The target is a bacterial endonuclease, or possibly one domain of it.

Target sequence: MYFVYVIKSIKYLSRYIGSTDNVDKRVNEHNNGKCRYTKGRMPWTLIYKEEFNNRSEAMKRDKFLKSGQGRKYLDDKLK

Starting antibody Fv, with the heavy chain (HC) and light chain (LC) each numbered sequentially: VH: EVQLVQSGAEVKKPGASVKVSCKASGYTFTPGLMHWVRQAPGQGLEWMGRISLQSGGANYAQKFQGRVTMTRDTSISTAYMELSRLRSDDTAVYYCARETFAYWGQGTLVTVSS VL: QSVLTQPPSVSEAPRQRVTISCSGSSSNIGDNSVHWYQQLPGKAPKLLIYYNNLRPAGVSDRFSGSKSGTSASLAISGLQSEDEADYYCAAYDKSLNAWVFGGGTKLTVL

The two are predicted to dock like this:
């Protein structure tokens, strides 16, 4: 199993999209300052997750969600 | 809204096969996974497997390996689960489910009787 | 025998609080999120809690979830008669490469 996830900064309200095989572990890493891109806006909360059979399918979805169309999808889904 | 509509109830004899359909509507059929879960009368939920709606790749619970086949037809937004060599203990309600079981079909009762 | 262990039944008076436990292992609850489902008699299961403690839209804040180590808990406060149902926990198990459900807990509101 592989996952695409979305976390939201509690303090700054920014979103971050990533992919991983272990969402709970990865979110903890973000909240322990272990990820360069996200450490400046801790703490983070998980707001969305999608499951996939493998990394390749998850990465395709990750790329889509980072596009303009994907951003609209997330805005509608998560409002 | 997401809707999953399953095919109707079936009565089968031991040794036969059953193919249950699950038609999705409401938003994009792909990407993601479709799960199949069954529930024998008076019993709990049992995961049977999953299929990638994008690729068609499937993974089955070990108990059903060799007896279950999961497929999909993206042109009609429909997933299928086929269970072969039916036994009386395969009598159950069969559910399709999406998005980590956030959305469930209404269930399909399959009765296997001699 | 479910991979995830739940009590077969729990009961509590109206307006009180009840908890339902779900015990697993490092290969499922320990490494993966726990999800909870309510099943009313004759109905398909309904998602109550996903990713340990998140509520989908339309689910009352009387329902809450938590996870610690290899165990999880569903709490229901302000019990109402319409809460009488079967409740299931679920998690992905990486050693089985499979989703696993608890055996279910029947809640009775007395």
């Amino acid at each position: 199993m592989y996952f695409v996830y979305v976390i939201k900064s509690i303090k700054y309200l920014s979103r971050y999209i990533g992919s991983t095989d272990n969402v709970d572990k990865r979110v903890n890493e973000h909240n322990n300052g272990k990820c360069r891109y996200t450490k400046g806006r801790m703490p983070w909360t998980l707001i969305y997750k999608e499951e996939f059979n493998n990394r390749s399918e998850a990465m395709k979805r990750d790329k889509f969600l980072k596009s303009g169309q994907g951003r609209k999808y997330l805005d509608d889904k998560l409002k | 809204e997401v809707q999953l509509v399953q095919s109707g109830a079936e009565v089968k004899k031991p040794g036969a096969s059953v193919k249950v359909s699950c038609k999705a509507s409401g938003y994009t059929f792909t990407p993601g996974l479709m799960h199949w879960v069954r529930q024998a009368p008076g019993q709990g939920l049992e995961w049977m497997g999953r299929i990638s709606l994008q690729s068609g790749g499937a993974n089955y619970a070990q108990k059903f390996q060799g007896r279950v086949t999961m497929t999909r037809d993206t042109s009609i937004s429909t997933a299928y689960m086929e269970l072969s060599r039916l036994r009386s203990d395969d009598t159950a309600v069969y559910y399709c489910a999406r998005e980590t079981f956030a959305y469930w079909g209404q269930g399909t009762l399959v009765t296997v009787s001699s | 025998q479910s991979v995830l262990t739940q009590p077969p039944s729990v009961s509590e008076a109206p307006r009180q609080r009840v908890t339902i436990s779900c015990s697993g292992s490092s290969s499922n609850i320990g490494d993966n999120s726990v999800h909870w489902y309510q099943q009313l008699p004759g109905k398909a299961p309904k998602l109550l809690i996903y990713y340990n403690n998140l509520r989908p839209a339309g689910v009352s804040d009387r329902f809450s979830g938590s996870k610690s180590g290899t165990s999880a808990s569903l709490a229901i406060s302000g019990l109402q008669s319409e809460d009488e149902a079967d409740y299931y926990c679920a998690a992905y198990d990486k050693s089985l490469n499979a989703w696993v459900f608890g055996g279910g807990t029947k809640l009775t509101v007395l």

All structures and binding effects described here are model predictions, and none is an experimental measurement.

## Variant 1: LC N32D

LC N32D is predicted to impair binding. The original asparagine, in CDR-L1, makes only marginal contact with target D24, and the aspartate variant cannot be placed reliably on the target. The substitution keeps the size of the side chain but adds a negative charge, so repulsion from D24 is a plausible cause. The starting design remains the best design so far.

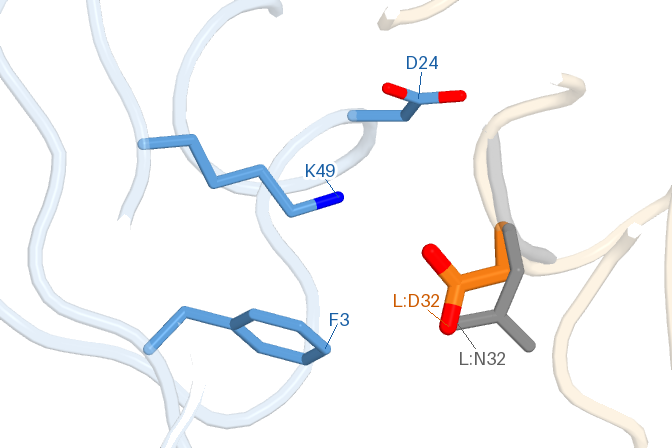
LC N32D overlaid on the earlier pose near target F3, D24 and K49, with the old side chain in gray, the new one in orange and target residues in blue. In every panel, a dashed line is a polar contact in that particular model; a bond that most other predictions lack is treated as absent in the text.

## Variant 2: LC D93Y

With LC D93Y, predicted binding is essentially unchanged. Neither aspartate nor tyrosine at this CDR-L3 position makes a consistent contact with the target, which may be why so different a side chain is tolerated. Elsewhere, LC L54 comes to rest against target L46, without evident benefit. The substitution is not kept.

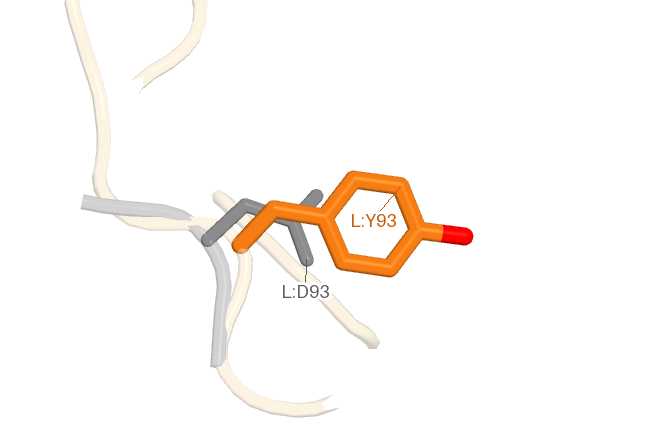
LC D93Y, with no target residue near enough to be drawn.

## Variant 3: HC T100Q

The HC T100Q variant is predicted to bind better. In CDR-H3, T100 hydrogen bonds to target E51 through both its backbone and its side chain. Q100 instead lies against target K49 and E51 and forms a hydrogen bond to the K49 backbone. The longer side chain probably helps by covering more of this target strand while presenting a neutral amide to its main chain. The gain comes despite lost packing between LC W99 and target M1, and this variant becomes the best design so far.

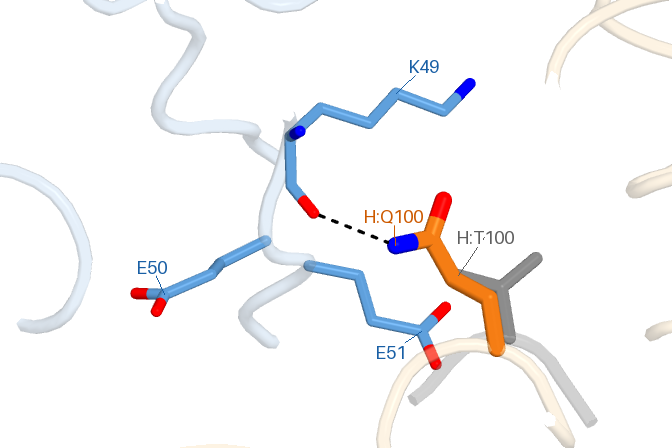
HC T100Q beside target K49, E50 and E51.

## Variant 4: HC Q100D

Changing the same position again, HC Q100D is predicted to impair binding severely. Glutamine supplies packing against target K49 and E51 and a hydrogen bond to the K49 backbone, whereas aspartate yields no dependable model of the complex. Shorter length alone is an unlikely explanation, since threonine is also short and supports a bound pose. More probably, a carboxylate is poorly accommodated next to target E50 and E51. Q100 is retained.

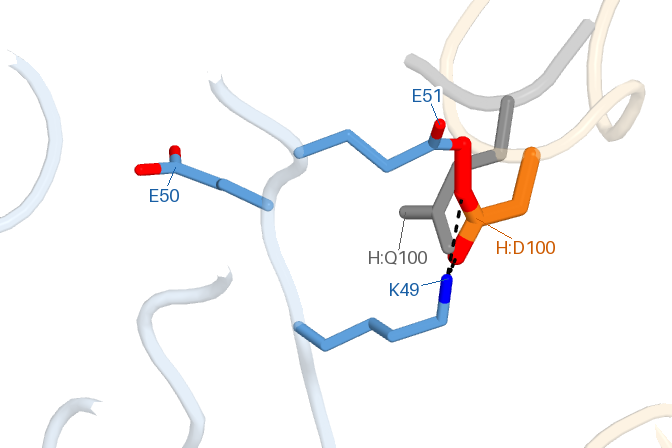
HC Q100D beside target K49, E50 and E51.

## Variant 5: HC Q54H + LC Y51N

HC Q54H + LC Y51N is predicted to bind about as well as the best design so far. At HC position 54, in CDR-H2, glutamine and histidine both only graze target E57 and K60. In CDR-L2, LC Y51 lies against target L46 and K49, while the smaller asparagine keeps only the L46 contact. The neighboring LC N52 gains a hydrogen bond to target D24, which may offset that loss, although the effects of the two substitutions cannot be separated. Neither is carried forward.

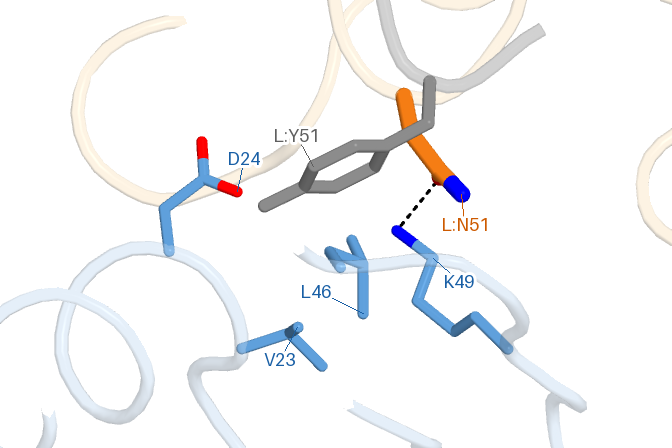
LC Y51N with target V23, D24, L46 and K49.

## Variant 6: HC R50M

Predicted binding is much worse with HC R50M. This CDR-H2 arginine rests against target M1 and hydrogen bonds to target N53, and with methionine in its place no bound arrangement is well defined. Methionine is long and flexible enough to offer nonpolar packing, but it has neither the charge nor the hydrogen bond donors of arginine. The result suggests that the polar end of the side chain matters here. R50 stays.

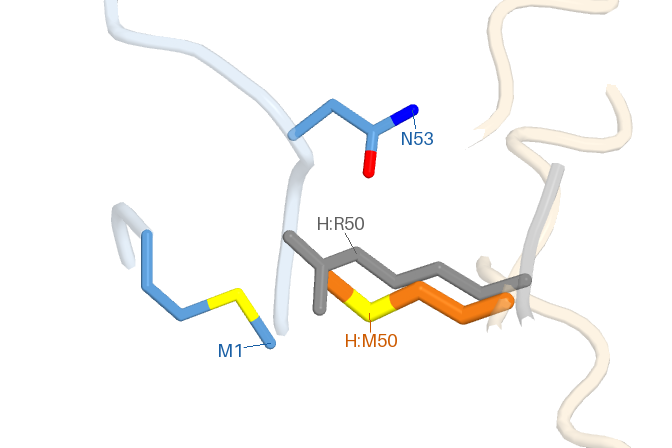
HC R50M with target M1 and N53.

## Variant 7: LC L54K + LC K94H

Together, LC L54K + LC K94H are predicted to improve binding. In CDR-L2, L54 only brushes target L46 and I47, whereas K54 forms a hydrogen bond to target T45. At LC position 94, in CDR-L3, neither lysine nor histidine engages the target consistently. LC W99 also recovers its packing against target M1.

The flexible lysine, with a donor at its tip, seems suited to reaching the T45 end of the strand. However, an indirect effect of H94 on the loop carrying W99 is also possible, and no variant tests either substitution alone. Both are carried into the new best design so far.

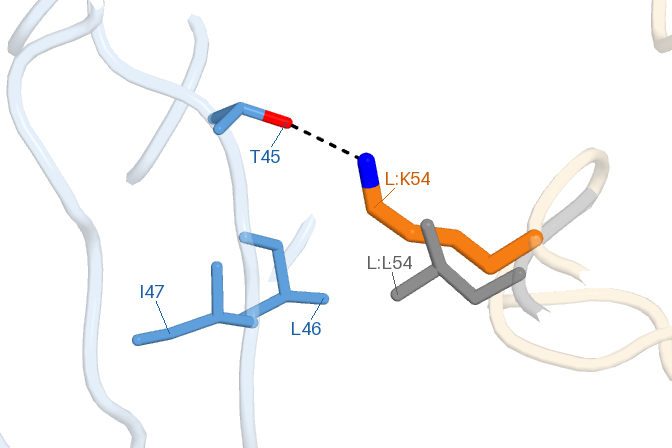
LC L54K with target T45, L46 and I47.

## Variant 8: HC H35N + HC Q54D

The variant carrying HC H35N + HC Q54D is predicted to bind far worse. H35, in CDR-H1, hydrogen bonds to target E51, and Q54 sits at the fringe of the interface by target E57 and K60. The doubly substituted binder has no reliable placement. Asparagine may be too short to reach E51, and aspartate may be repelled by E57. Either or both could be responsible, and both substitutions are dropped.

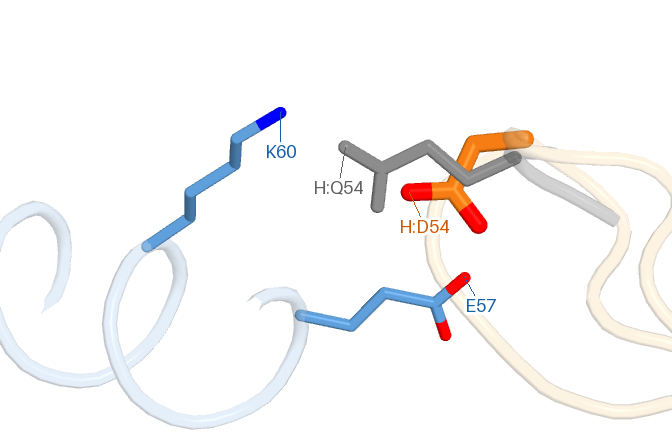
HC Q54D with target E57 and K60.

## Variant 9: LC N32D

LC N32D, now made in a background containing HC Q100, LC K54 and LC H94, is predicted to impair binding strongly. Asparagine again has only slight contact with target D24. This time the aspartate forms a salt bridge with target K79, but it does so with the binder in a different pose, so the bridge is not an addition to the existing interface. As in variant 1, the outcome is consistent with a negative charge being unfavorable beside D24. N32 is kept.

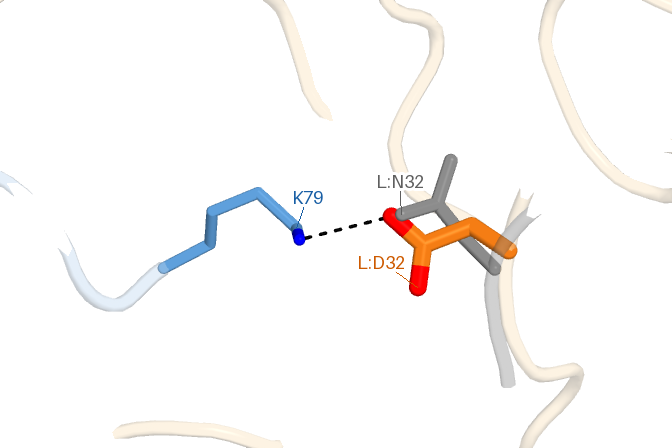
LC N32D with target K79, with the earlier binder superimposed on the variant's pose.

## Variant 10: HC A102K

HC A102K is predicted to improve binding. Neither the alanine nor the lysine at this CDR-H3 position has a persistent contact with the target, so the contacts do not explain the gain. An effect on loop conformation or overall charge is conceivable but untested. This variant becomes the best design so far.

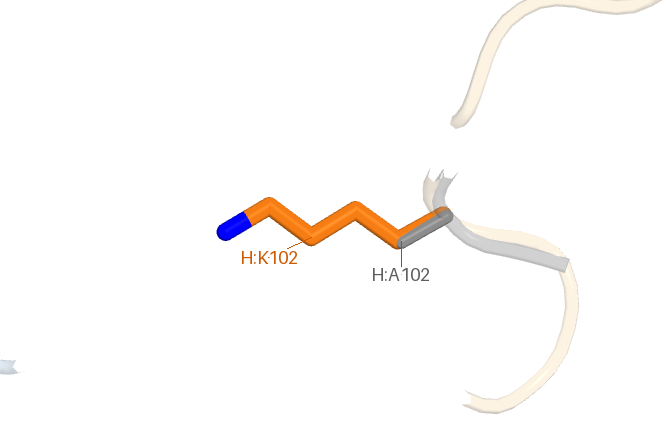
HC A102K, with no target residue within drawing range.

## Variant 11: HC G57S + HC N59D

For HC G57S + HC N59D, the prediction is much worse binding. Both positions lie in CDR-H2 near target N53. The backbone hydrogen bond from position 57 to N53 survives the change to serine, and position 59 only skims N53 as either asparagine or aspartate. These contacts therefore do not account for the loss. Serine might restrict a backbone shape that glycine allows, or the added charge might be unfavorable, but the pair does not distinguish these possibilities. Neither substitution is adopted.

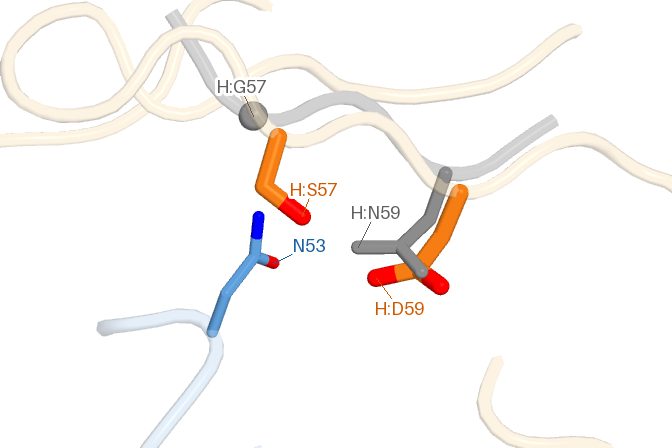
HC G57S + HC N59D around target N53.

## Variant 12: LC Y92K

The LC Y92K variant is predicted to bind much worse. Y92, in CDR-L3, lies against target M1, as do LC W99 and HC R50. With lysine, the model no longer settles on a trustworthy pose. An aromatic ring offers a broad face to a methionine side chain, and a narrow, charged lysine is probably a poor replacement for it. Y92 is retained.

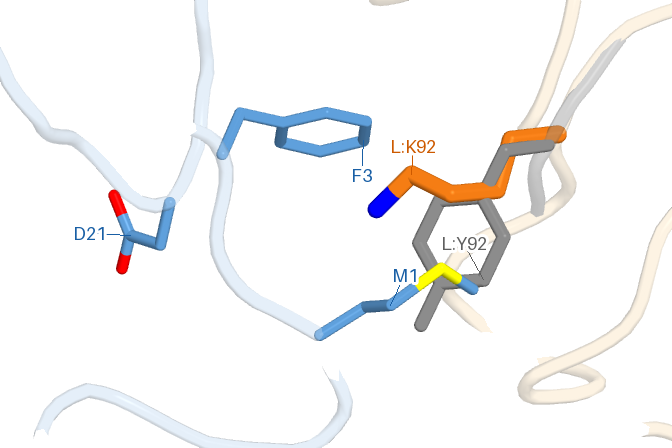
LC Y92K with target M1, F3 and D21.

## Variant 13: HC L33K

HC L33K is predicted to cause a large loss of binding. This CDR-H1 leucine sits against target E51 and F52, and the lysine variant gives no credible bound structure. Although lysine could in principle pair with E51, that glutamate already has hydrogen bond partners in HC H35, HC Q100 and LC W99. The site more likely needs a compact nonpolar side chain, with a charge being costly to bury beside F52. L33 remains in place.

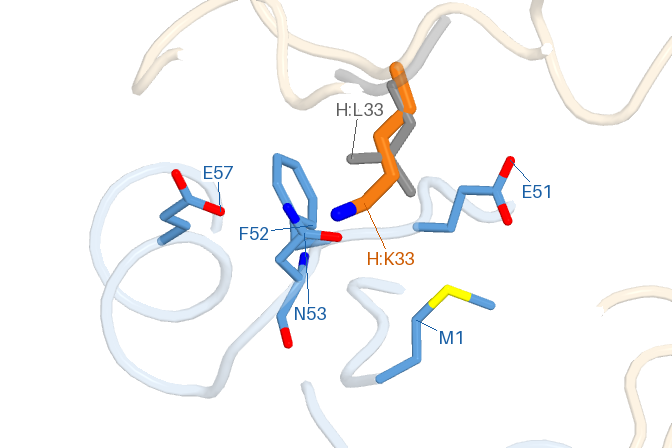
HC L33K overlaid on the earlier pose, with target M1, E51, F52, N53 and E57.

## Variant 14: LC Y51L

LC Y51L leaves predicted binding about the same. In the best design so far, Y51 lies along target L46, I47, Y48 and K49 and hydrogen bonds to the K49 backbone. Leucine preserves packing along this whole stretch but cannot make the hydrogen bond, and LC S33 also loses its bond to target D24. Together with variant 5, this suggests that neither the ring nor the hydroxyl of Y51 is essential. With no gain, the tyrosine is kept.

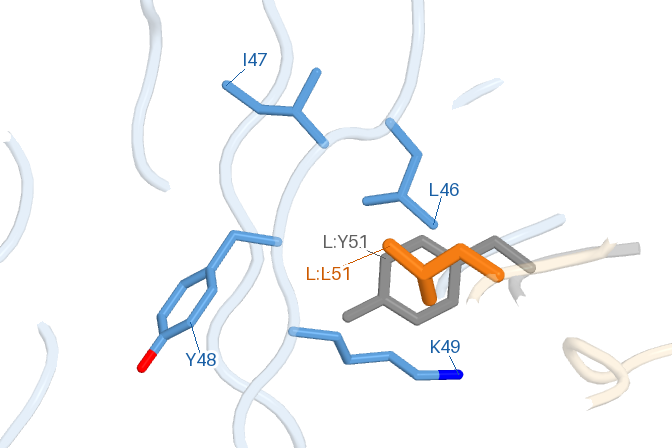
LC Y51L along target L46, I47, Y48 and K49.

## Variant 15: HC S52D + HC Q100I

Combining HC S52D + HC Q100I is predicted to impair binding severely. S52, in CDR-H2, hydrogen bonds to target E57. Q100 lies against target K49 and E51 and bonds to the K49 backbone, while its own backbone bonds to E51. The variant's position on the target is left unresolved. Aspartate would put a like charge where a hydroxyl meets E57, and the isoleucine side chain cannot form hydrogen bonds. Both explanations are reasonable, but neither is isolated, and the pair is discarded.

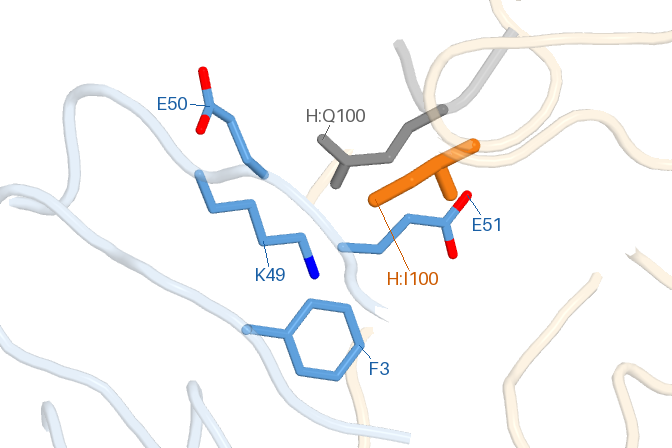
HC Q100I with target F3, K49, E50 and E51.

## Variant 16: LC Y51E

With LC Y51E, the binder is predicted to bind worse. Of the tyrosine's packing from target L46 to K49, glutamate keeps only the L46 contact, and the hydrogen bond to the K49 backbone is gone. It gains a salt bridge with K49 but also lies close to the like-charged target D24. In addition, HC Q100 loses its packing against K49, and LC S33 its hydrogen bond to that residue.

Since leucine is tolerated here, as is asparagine in a paired variant, the charge is the likelier problem. The salt bridge apparently does not compensate for repulsion from D24 and the disturbed contacts around K49. The substitution is not kept.

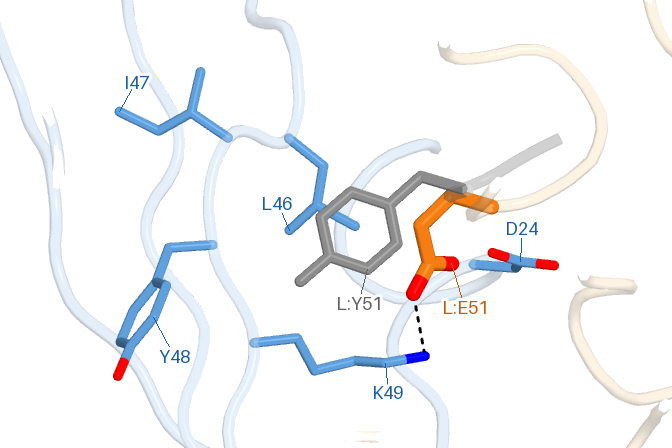
LC Y51E with target D24, L46, I47, Y48 and K49.

## Final design and target preferences

The best design overall is variant 10, which carries HC T100Q + HC A102K + LC L54K + LC K94H. It is predicted to bind far better than the starting design, although confidence in its modelled interface is only moderate.

Final sequence: VH: EVQLVQSGAEVKKPGASVKVSCKASGYTFTPGLMHWVRQAPGQGLEWMGRISLQSGGANYAQKFQGRVTMTRDTSISTAYMELSRLRSDDTAVYYCAREQFKYWGQGTLVTVSS VL: QSVLTQPPSVSEAPRQRVTISCSGSSSNIGDNSVHWYQQLPGKAPKLLIYYNNKRPAGVSDRFSGSKSGTSASLAISGLQSEDEADYYCAAYDHSLNAWVFGGGTKLTVL

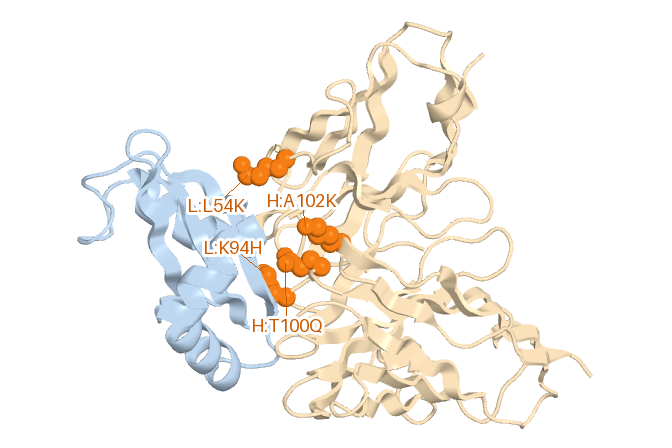
The whole final complex, with the target in pale blue, the binder in pale orange and side chains that differ from the start as orange spheres.

The modelled interface centers on the target strand from T45 to F52, together with M1, N53 and E57. Around target K49 and E51, the predictions favor glutamine at HC 100 and nonpolar packing from HC L33, with HC H35 and LC W99 bonding to E51. Near target M1, they favor the aromatic LC Y92 and the arginine at HC 50, which also reaches N53. LC 51 accepts tyrosine or leucine along the strand. LC K54, which bonds to T45, is favored in combination with LC H94, and HC K102 is favored without any direct contact.

The small hydroxyl side chains of HC S52 and HC S55 meet target E57, and salt bridges join HC E99 to target K77 and LC K67 to target D24, although none of these is tested individually.

The predictions disfavor lysine in place of the packing residues HC L33 and LC Y92, methionine at HC 50, and new negative charges beside the target's acidic residues. That last pattern is clearest at LC 32 and LC 51 near D24 and at HC 100 near E51, and it holds even where the new carboxylate finds a lysine to pair with.